Tuning a helical minibinder against the loops of a thioredoxin family protein

A phenylalanine sits in a surface loop of the target, a thioredoxin family protein from Microbacteriaceae, with an isoleucine and a leucine nearby and acidic residues a little further off. All structures and binding effects described here are computed by a prediction model, not measured in a laboratory.

Target sequence: MKIEVLHIDDCPNWEAAGVRVKEALAELGDVSTVVDFRLLSTPDEAARTPFAGSPTISVDGEDLFPSEGRTSDLACRIYFTPDGLAGLPTVQQLIEAIEHHEH

Starting binder, 92 residues: SMNERLIAEGRRILAEYIERRERLQARFEAYVEEQGGKETEKIQFIRMLLQAFDSYKRSAQKALNEEGDAEKAKRSLDQLLKILEEIEKQLN

The two are predicted to dock like this:
Amino acid sequence: MKIEVLHIDDCPNWEAAGVRVKEALAELGDVSTVVDFRLLSTPDEAARTPFAGSPTISVDGEDLFPSEGRTSDLACRIYFTPDGLAGLPTVQQLIEAIEHHEH
Amino acid sequence: SMNERLIAEGRRILAEYIERRERLQARFEAYVEEQGGKETEKIQFIRMLLQAFDSYKRSAQKALNEEGDAEKAKRSLDQLLKILEEIEKQLN
């Protein structure tokens, strides 16, 4: 399983996204999955990925949170969370999403 | 057919949401002016919401006008409404 955090310069949430992904993996007992950060600098680069705004979390090349908001525009991402709209998913959302992907 | 009725209803709802988005753009611009050009966290968040609206709008338009996919359109419209409500909350 390969996890990437796709991000852009103008959206600072990518480090926090990485921390939350690592917390979710630890809760799942996964000590071996590496989380990579991939900076996207142009719309053409974003178009070649599942990017849906920064940060996008991909697992094996697929958006962990499939949405109707996919875009090649270099923009920040909004997540729909139980606590309202936010710039990051919750750790619990990440746990559930990673768990569903593995099945 | 039921699908044709759902597509027509979706187009009417989308048009309403686009109008609300344009009114919120104008309110946001007035708010930015009142803040003297300061780029606060609130202003940054509203910009993010407006950008997100435009992405989900394109998806709704494609579902309604190209794909005939009423279920996908409904998901995109529900997300657009949540985005609009959040912008309104931030500006009130």
């Amino acid at each position: 399983m390969k996890i990437e955090v796709l991000h852009i310069d103008d959206c600072p949430n990518w480090e926090a996204a990485g921390v939350r992904v690592k917390e979710a993996l630890a809760e799942l007992g996964d000590v071996s999955t590496v989380v990579d950060f991939r900076l996207l600098s142009t719309p053409d680069e974003a178009a070649r990925t599942p990017f849906a705004g920064s940060p996008t979390i991909s697992v094996d090349g697929e958006d962990l949170f499939p949405s109707e908001g996919r875009t090649s525009d270099l923009a920040c991402r909004i997540y729909f969370t139980p606590d309202g709209l936010a710039g990051l998913p919750t750790v619990q959302q990440l746990i559930e999403a990673i768990e569903h992907h593995e099945h | 057919s039921m699908n044709e009725r759902l597509i027509a209803e979706g187009r009417r709802i989308l048009a309403e949401y686009i109008e609300r988005r344009e009114r919120l753009q104008a309110r946001f611009e007035a708010y930015v002016e009142e803040q003297g050009g300061k780029e606060t966290e609130k202003i940054q968040f509203i910009r993010m919401l407006l950008q997100a609206f435009d992405s989900y709008k394109r998806s709704a338009q494609k579902a309604l006008n190209e794909e005939g996919d009423a279920e996908k359109a409904k998901r995109s419209l529900d997300q657009l409404l949540k985005i609009l409500e959040e912008i309104e909350k931030q500006l009130n």

The binder lays its second and third helices against the target's loops. Each step makes one or more swaps in the parent, meaning the best binder so far.

Step 1 swaps Met48 to Glu and Lys82 to Ile. Met48, in helix 2, rests on target Cys76 and Ile78, and Lys82, in helix 3, on target Phe80. Predicted affinity increases, and this becomes the parent. Glu48 keeps the old contacts, while Ile82 adds target Leu85. Better hydrophobic coverage is a plausible reason, though neither swap is tested alone.

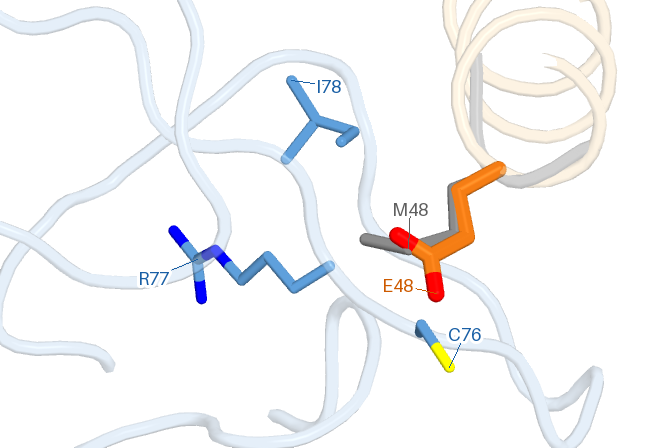
Met48 to Glu beside target Cys76, Arg77 and Ile78, with the old side chain gray, the new one orange and target residues blue. Each close-up shows one of several predicted models, with close polar atoms joined by dashes; the text follows the consensus of the predictions, so the two can differ.

Step 2 swaps Leu80 to Met at a helix 3 position with no lasting target contact. Predicted binding is sharply reduced, so Leu80 stays. The model can no longer place the binder reliably. Interface contacts do not explain this, but the leucine may support the binder's own fold.

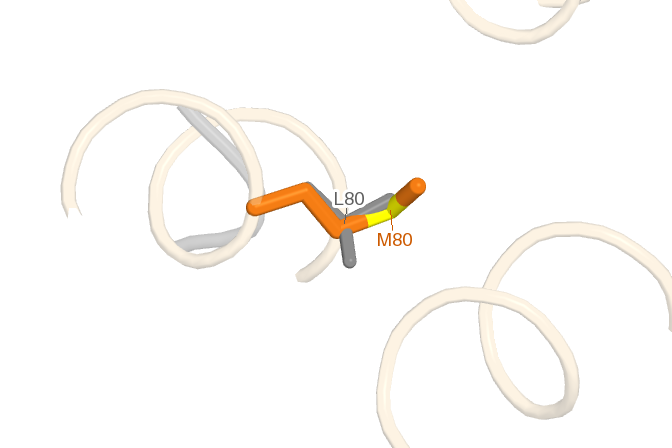
Leu80 to Met, with the variant overlaid on the parent's pose.

Step 3 changes Ala52 to Thr, where helix 2 lies against target Ile78. Predicted affinity decreases steeply, and the swap is dropped. No dependable complex emerges, suggesting that a larger, branched, polar side chain fits poorly so close to the isoleucine.

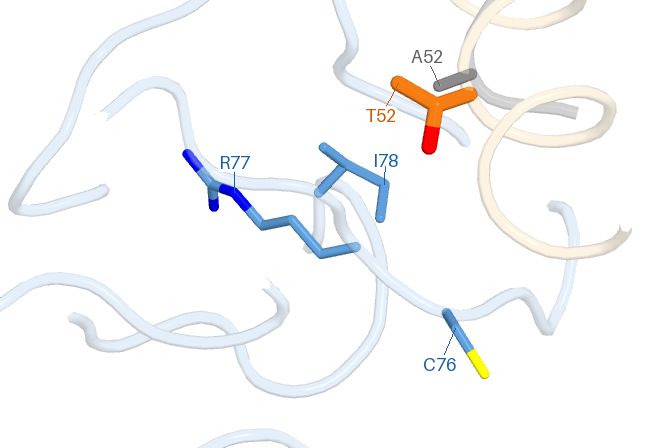
Ala52 to Thr near target Cys76, Arg77 and Ile78.

Step 4 combines Phe45 to Met, Glu48 to Ala and Glu86 to Arg. On the target, the phenylalanine touches Ile78 and Leu85, the first glutamate Cys76 and Ile78, and the second Leu85. Predicted binding is greatly reduced, and the parent stands. The binder's placement becomes uncertain. Losing the aromatic ring from the hydrophobic patch could be responsible, but the effects cannot be separated.

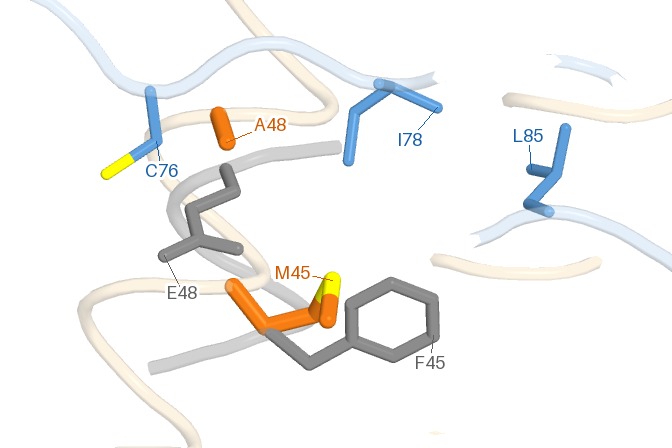
Glu48 to Ala and Phe45 to Met with target Cys76, Ile78 and Leu85.

Step 5 swaps Ser76 to Ile in helix 3, where the serine only grazes target Glu68. A large increase in predicted affinity makes this the parent. Ile76 packs against that glutamate, and binder Ser59 shifts its hydrogen bond to the glutamate's backbone. The isoleucine probably fills a gap, since even a charged residue offers carbon atoms to pack against.

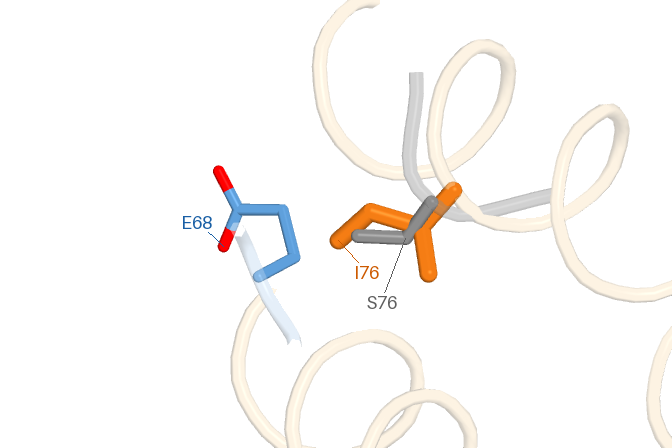
Ser76 to Ile next to target Glu68.

Step 6 pairs Lys38 to Glu, in a loop, with Leu50 to Phe, in helix 2. Neither old residue has a steady partner on the target. Predicted binding is essentially unchanged, and the parent is kept. The new side chains also stay clear of the target.

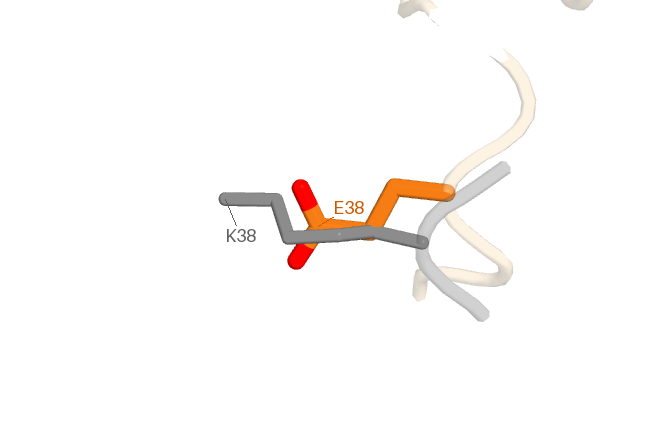
Lys38 to Glu, with no target residue near enough to draw.

Step 7 tries Lys38 to Glu again, away from the interface, with Ala52 to Gly, removing the methyl that meets target Ile78. Predicted binding is improved, and both swaps carry forward. Gly52 only brushes the isoleucine, but binder Phe45 reaches target Ala86, binder Glu48 hydrogen bonds to target Asn13, and binder Gln51 to the backbone of target Cys76. The smaller residue may let helix 2 settle differently, though Glu38 could also contribute.

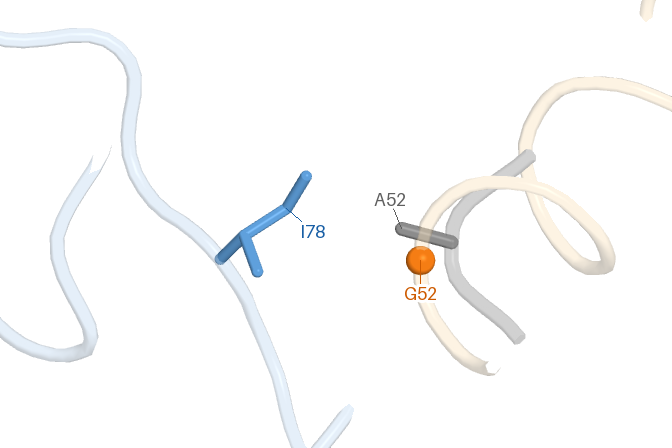
Ala52 to Gly beside target Ile78.

Step 8 swaps Ile76 to Lys and Gln79 to Ile, which sit against target Glu68 and Phe80 respectively. Predicted affinity decreases greatly, and neither is kept. Lys76 gains a salt bridge and a backbone hydrogen bond with the glutamate, and Ile79 still meets the ring. However, binder Gln51, Ser55 and Tyr56 lose their packing, so the new polar contacts may come at the expense of helix 2's fit.

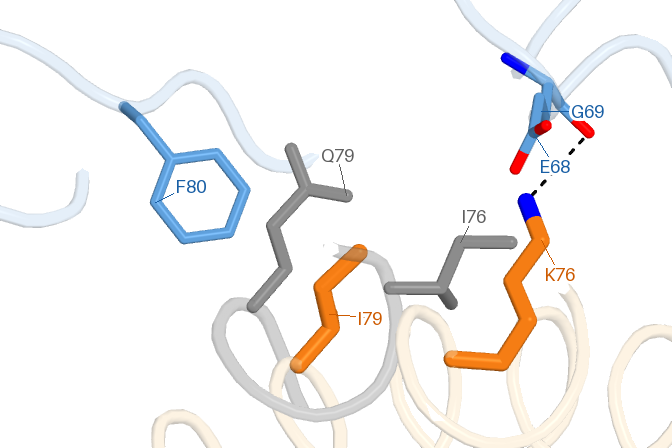
Ile76 to Lys and Gln79 to Ile with target Glu68, Gly69 and Phe80.

Step 9 changes Phe45 to Leu and Ile83 to Val. Phe45 covers target Leu85 and Ala86, while Ile83, in helix 3, touches target Ile78, Phe80 and Leu85. Predicted binding is strongly reduced, leaving the parent in place. The model finds no convincing arrangement, perhaps because the smaller side chains together leave the hydrophobic patch underfilled.

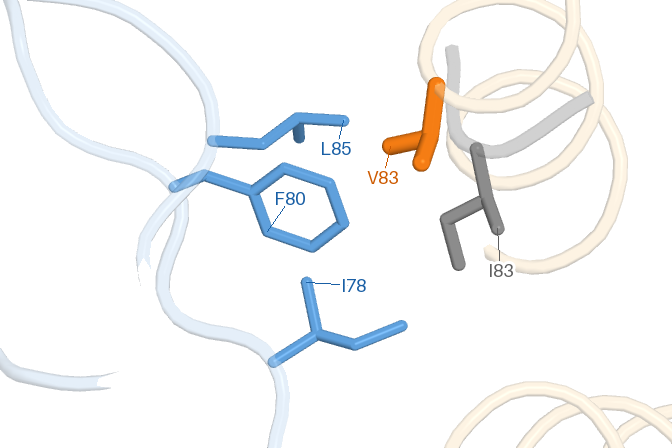
Ile83 to Val among target Ile78, Phe80 and Leu85.

Step 10 swaps Arg58 to Gln in helix 2. The arginine hydrogen bonds to target Thr71 and forms a salt bridge with target Asp73. The result is a large decrease in predicted affinity, so Arg58 stays. Gln58 still hydrogen bonds to the aspartate, but a shorter, neutral side chain apparently cannot replace the charge pair.

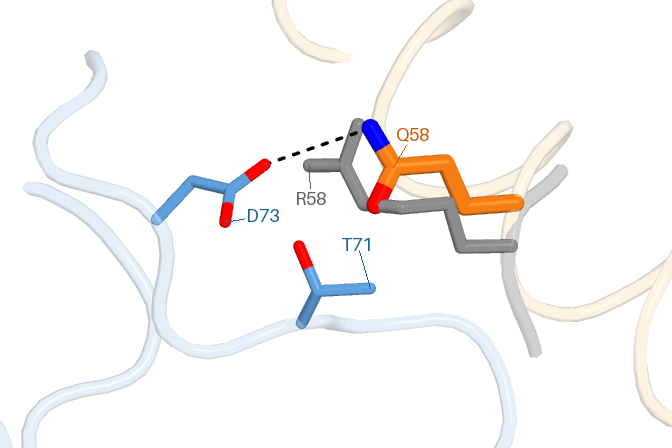
Arg58 to Gln facing target Thr71 and Asp73.

Step 11 combines Arg11 to Lys, off the interface in helix 1, with Glu48 to Met, where the glutamate contacts target Asn13 and Cys76. Predicted binding is about the same, and the parent remains. Met48 spreads over target Cys76, Arg77, Ile78, Ala86 and Gly87. That packing may merely offset the lost hydrogen bond and binder Phe45's lost contact with target Ala86.

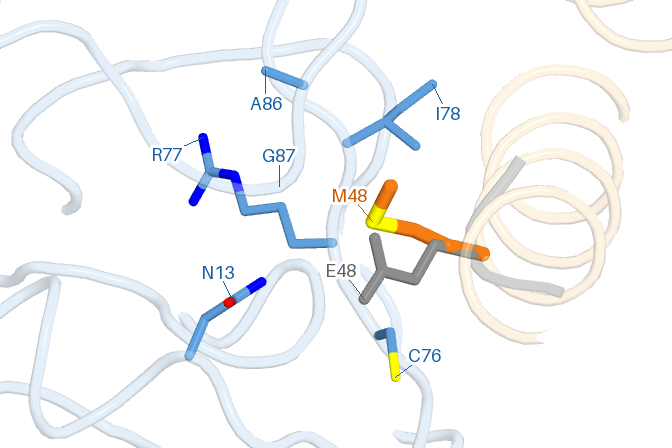
Glu48 to Met with target Asn13, Cys76, Arg77, Ile78, Ala86 and Gly87.

Step 12 swaps Arg58 to Asn, Lys72 to Leu and Gln79 to Leu. The arginine holds target Thr71 and Asp73, the lysine skims target Glu68, and the glutamine leans on target Phe80. Predicted affinity decreases sharply, and all three are discarded. No reliable complex is modelled. Losing the arginine could be enough, judging from step 10, but the leucines may add to the cost.

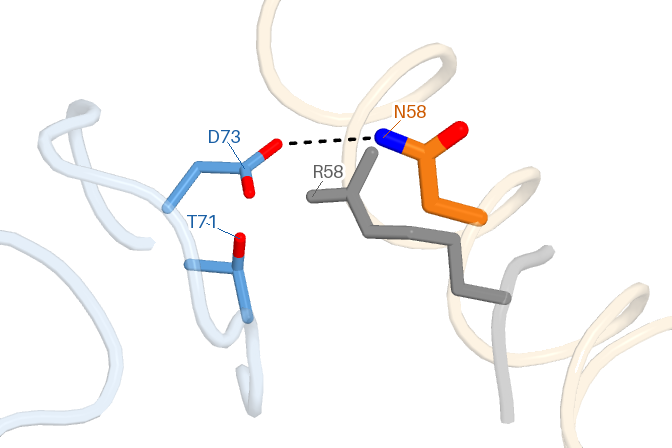
Arg58 to Asn near target Thr71 and Asp73.

Step 13 brings Glu48 to Ala, Gly52 to Ala and Gln79 to Glu. Glu48 contacts target Asn13 and Cys76, Gly52 hardly reaches target Ile78, and Gln79 meets target Phe80. Predicted binding is improved, giving a new parent. Both alanines and binder Phe45 now pack against target Ile78, while Glu79 stays on the ring. Renewed packing around the isoleucine may help, although no single swap can take the credit.

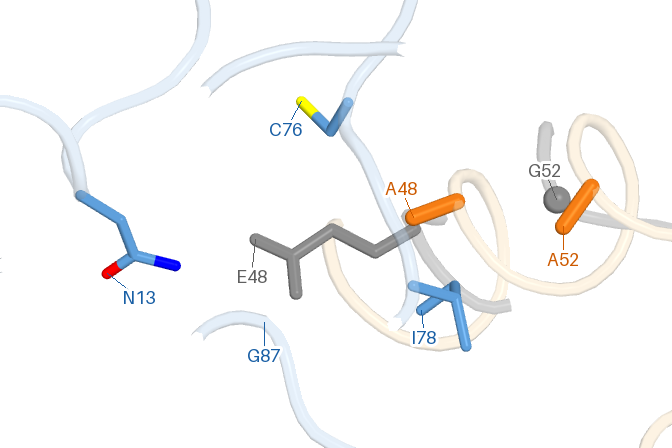
Glu48 to Ala and Gly52 to Ala with target Asn13, Cys76, Ile78 and Gly87.

Step 14 swaps Gln51 to Arg and Glu79 to Asp, which touch target Ala75 and Phe80 respectively. Predicted affinity decreases, so the parent holds. Both contacts survive, and Arg51 adds a hydrogen bond to the backbone of target Cys76. Binder Arg58, however, lets go of target Thr71 and Asp73, which probably outweighs that gain.

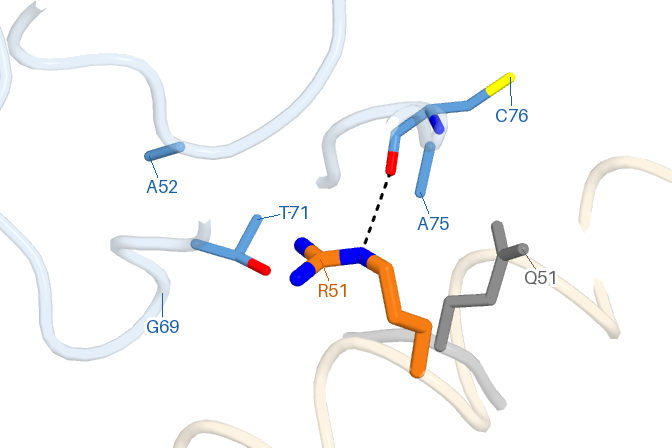
Gln51 to Arg with the target's Ala52, Gly69, Thr71, Ala75 and Cys76.

Step 15 changes Gln44 to Thr in helix 2, where the glutamine just reaches target Pro12. Predicted binding is effectively unchanged, and the swap is not adopted. Thr44 makes no steady contact, suggesting that this edge contributes little.

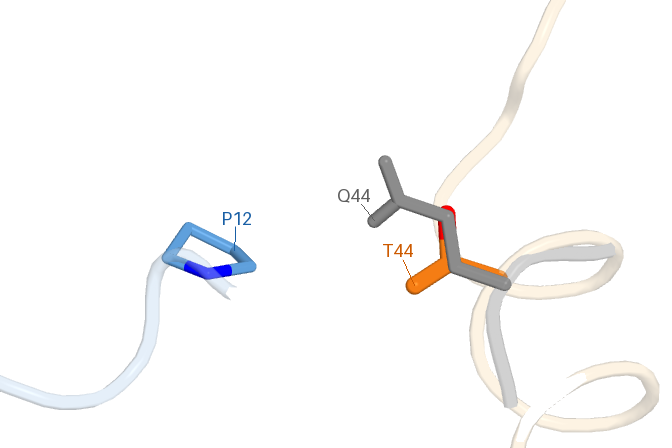
Gln44 to Thr near target Pro12.

Step 16 combines Ala48 to Met, Lys72 to Arg and Ile82 to Glu. Ala48 sits on target Cys76 and Ile78, Lys72 grazes target Glu68, and Ile82 covers target Phe80 and Leu85. Predicted binding is reduced, and the parent is retained. Arg72 gains a salt bridge with target Glu68, but binder Met48 and Phe45 lose target Ile78. Glu82 keeps its neighbors, though a charge there may suit them less well than isoleucine does.

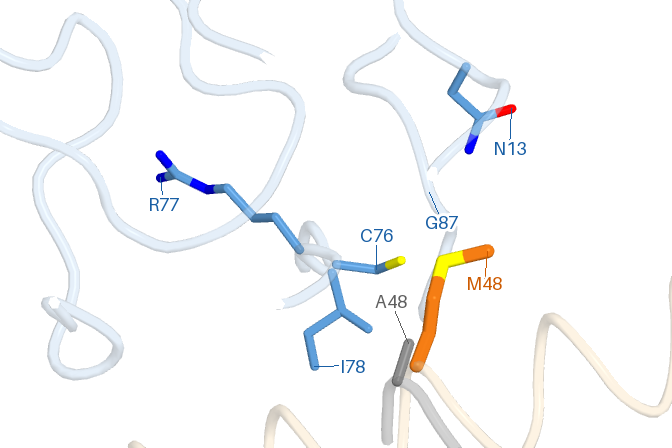
Ala48 to Met with target Asn13, Cys76, Arg77, Ile78 and Gly87.

The best design is the one from step 13, with predicted binding greatly improved over the start. It carries Lys38 to Glu, Met48 to Ala, Ser76 to Ile, Gln79 to Glu and Lys82 to Ile.

Final binder: SMNERLIAEGRRILAEYIERRERLQARFEAYVEEQGGEETEKIQFIRALLQAFDSYKRSAQKALNEEGDAEKAKRILDELLIILEEIEKQLN

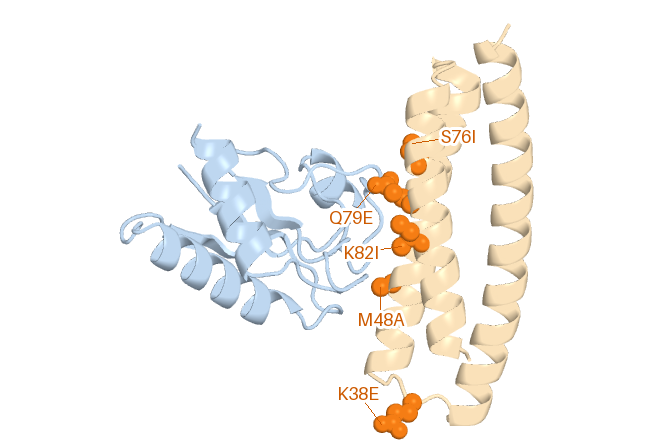
The final complex, with the target pale blue, the binder pale orange and side chains that differ from the start as orange spheres.

The predictions favor a binder that covers target Ile78, Phe80 and Leu85 with substantial hydrophobic side chains, here Phe45, Leu49, Tyr56, Ile82 and Ile83. They favor arginine at binder position 58 for target Thr71 and Asp73, and isoleucine at binder position 76 against target Glu68, whose backbone bonds to binder Ser59. On the binder, position 52 does best small, as alanine or glycine, position 48 accepts several side chains, and Leu80 is worth keeping despite lying off the interface.

The predictions argue against threonine at binder position 52, a neutral amide at 58, and shrinking 45 and 83 together. They also warn against judging by added polar contacts, since new salt bridges to target Glu68 come with lower predicted affinity in designs that lose packing elsewhere.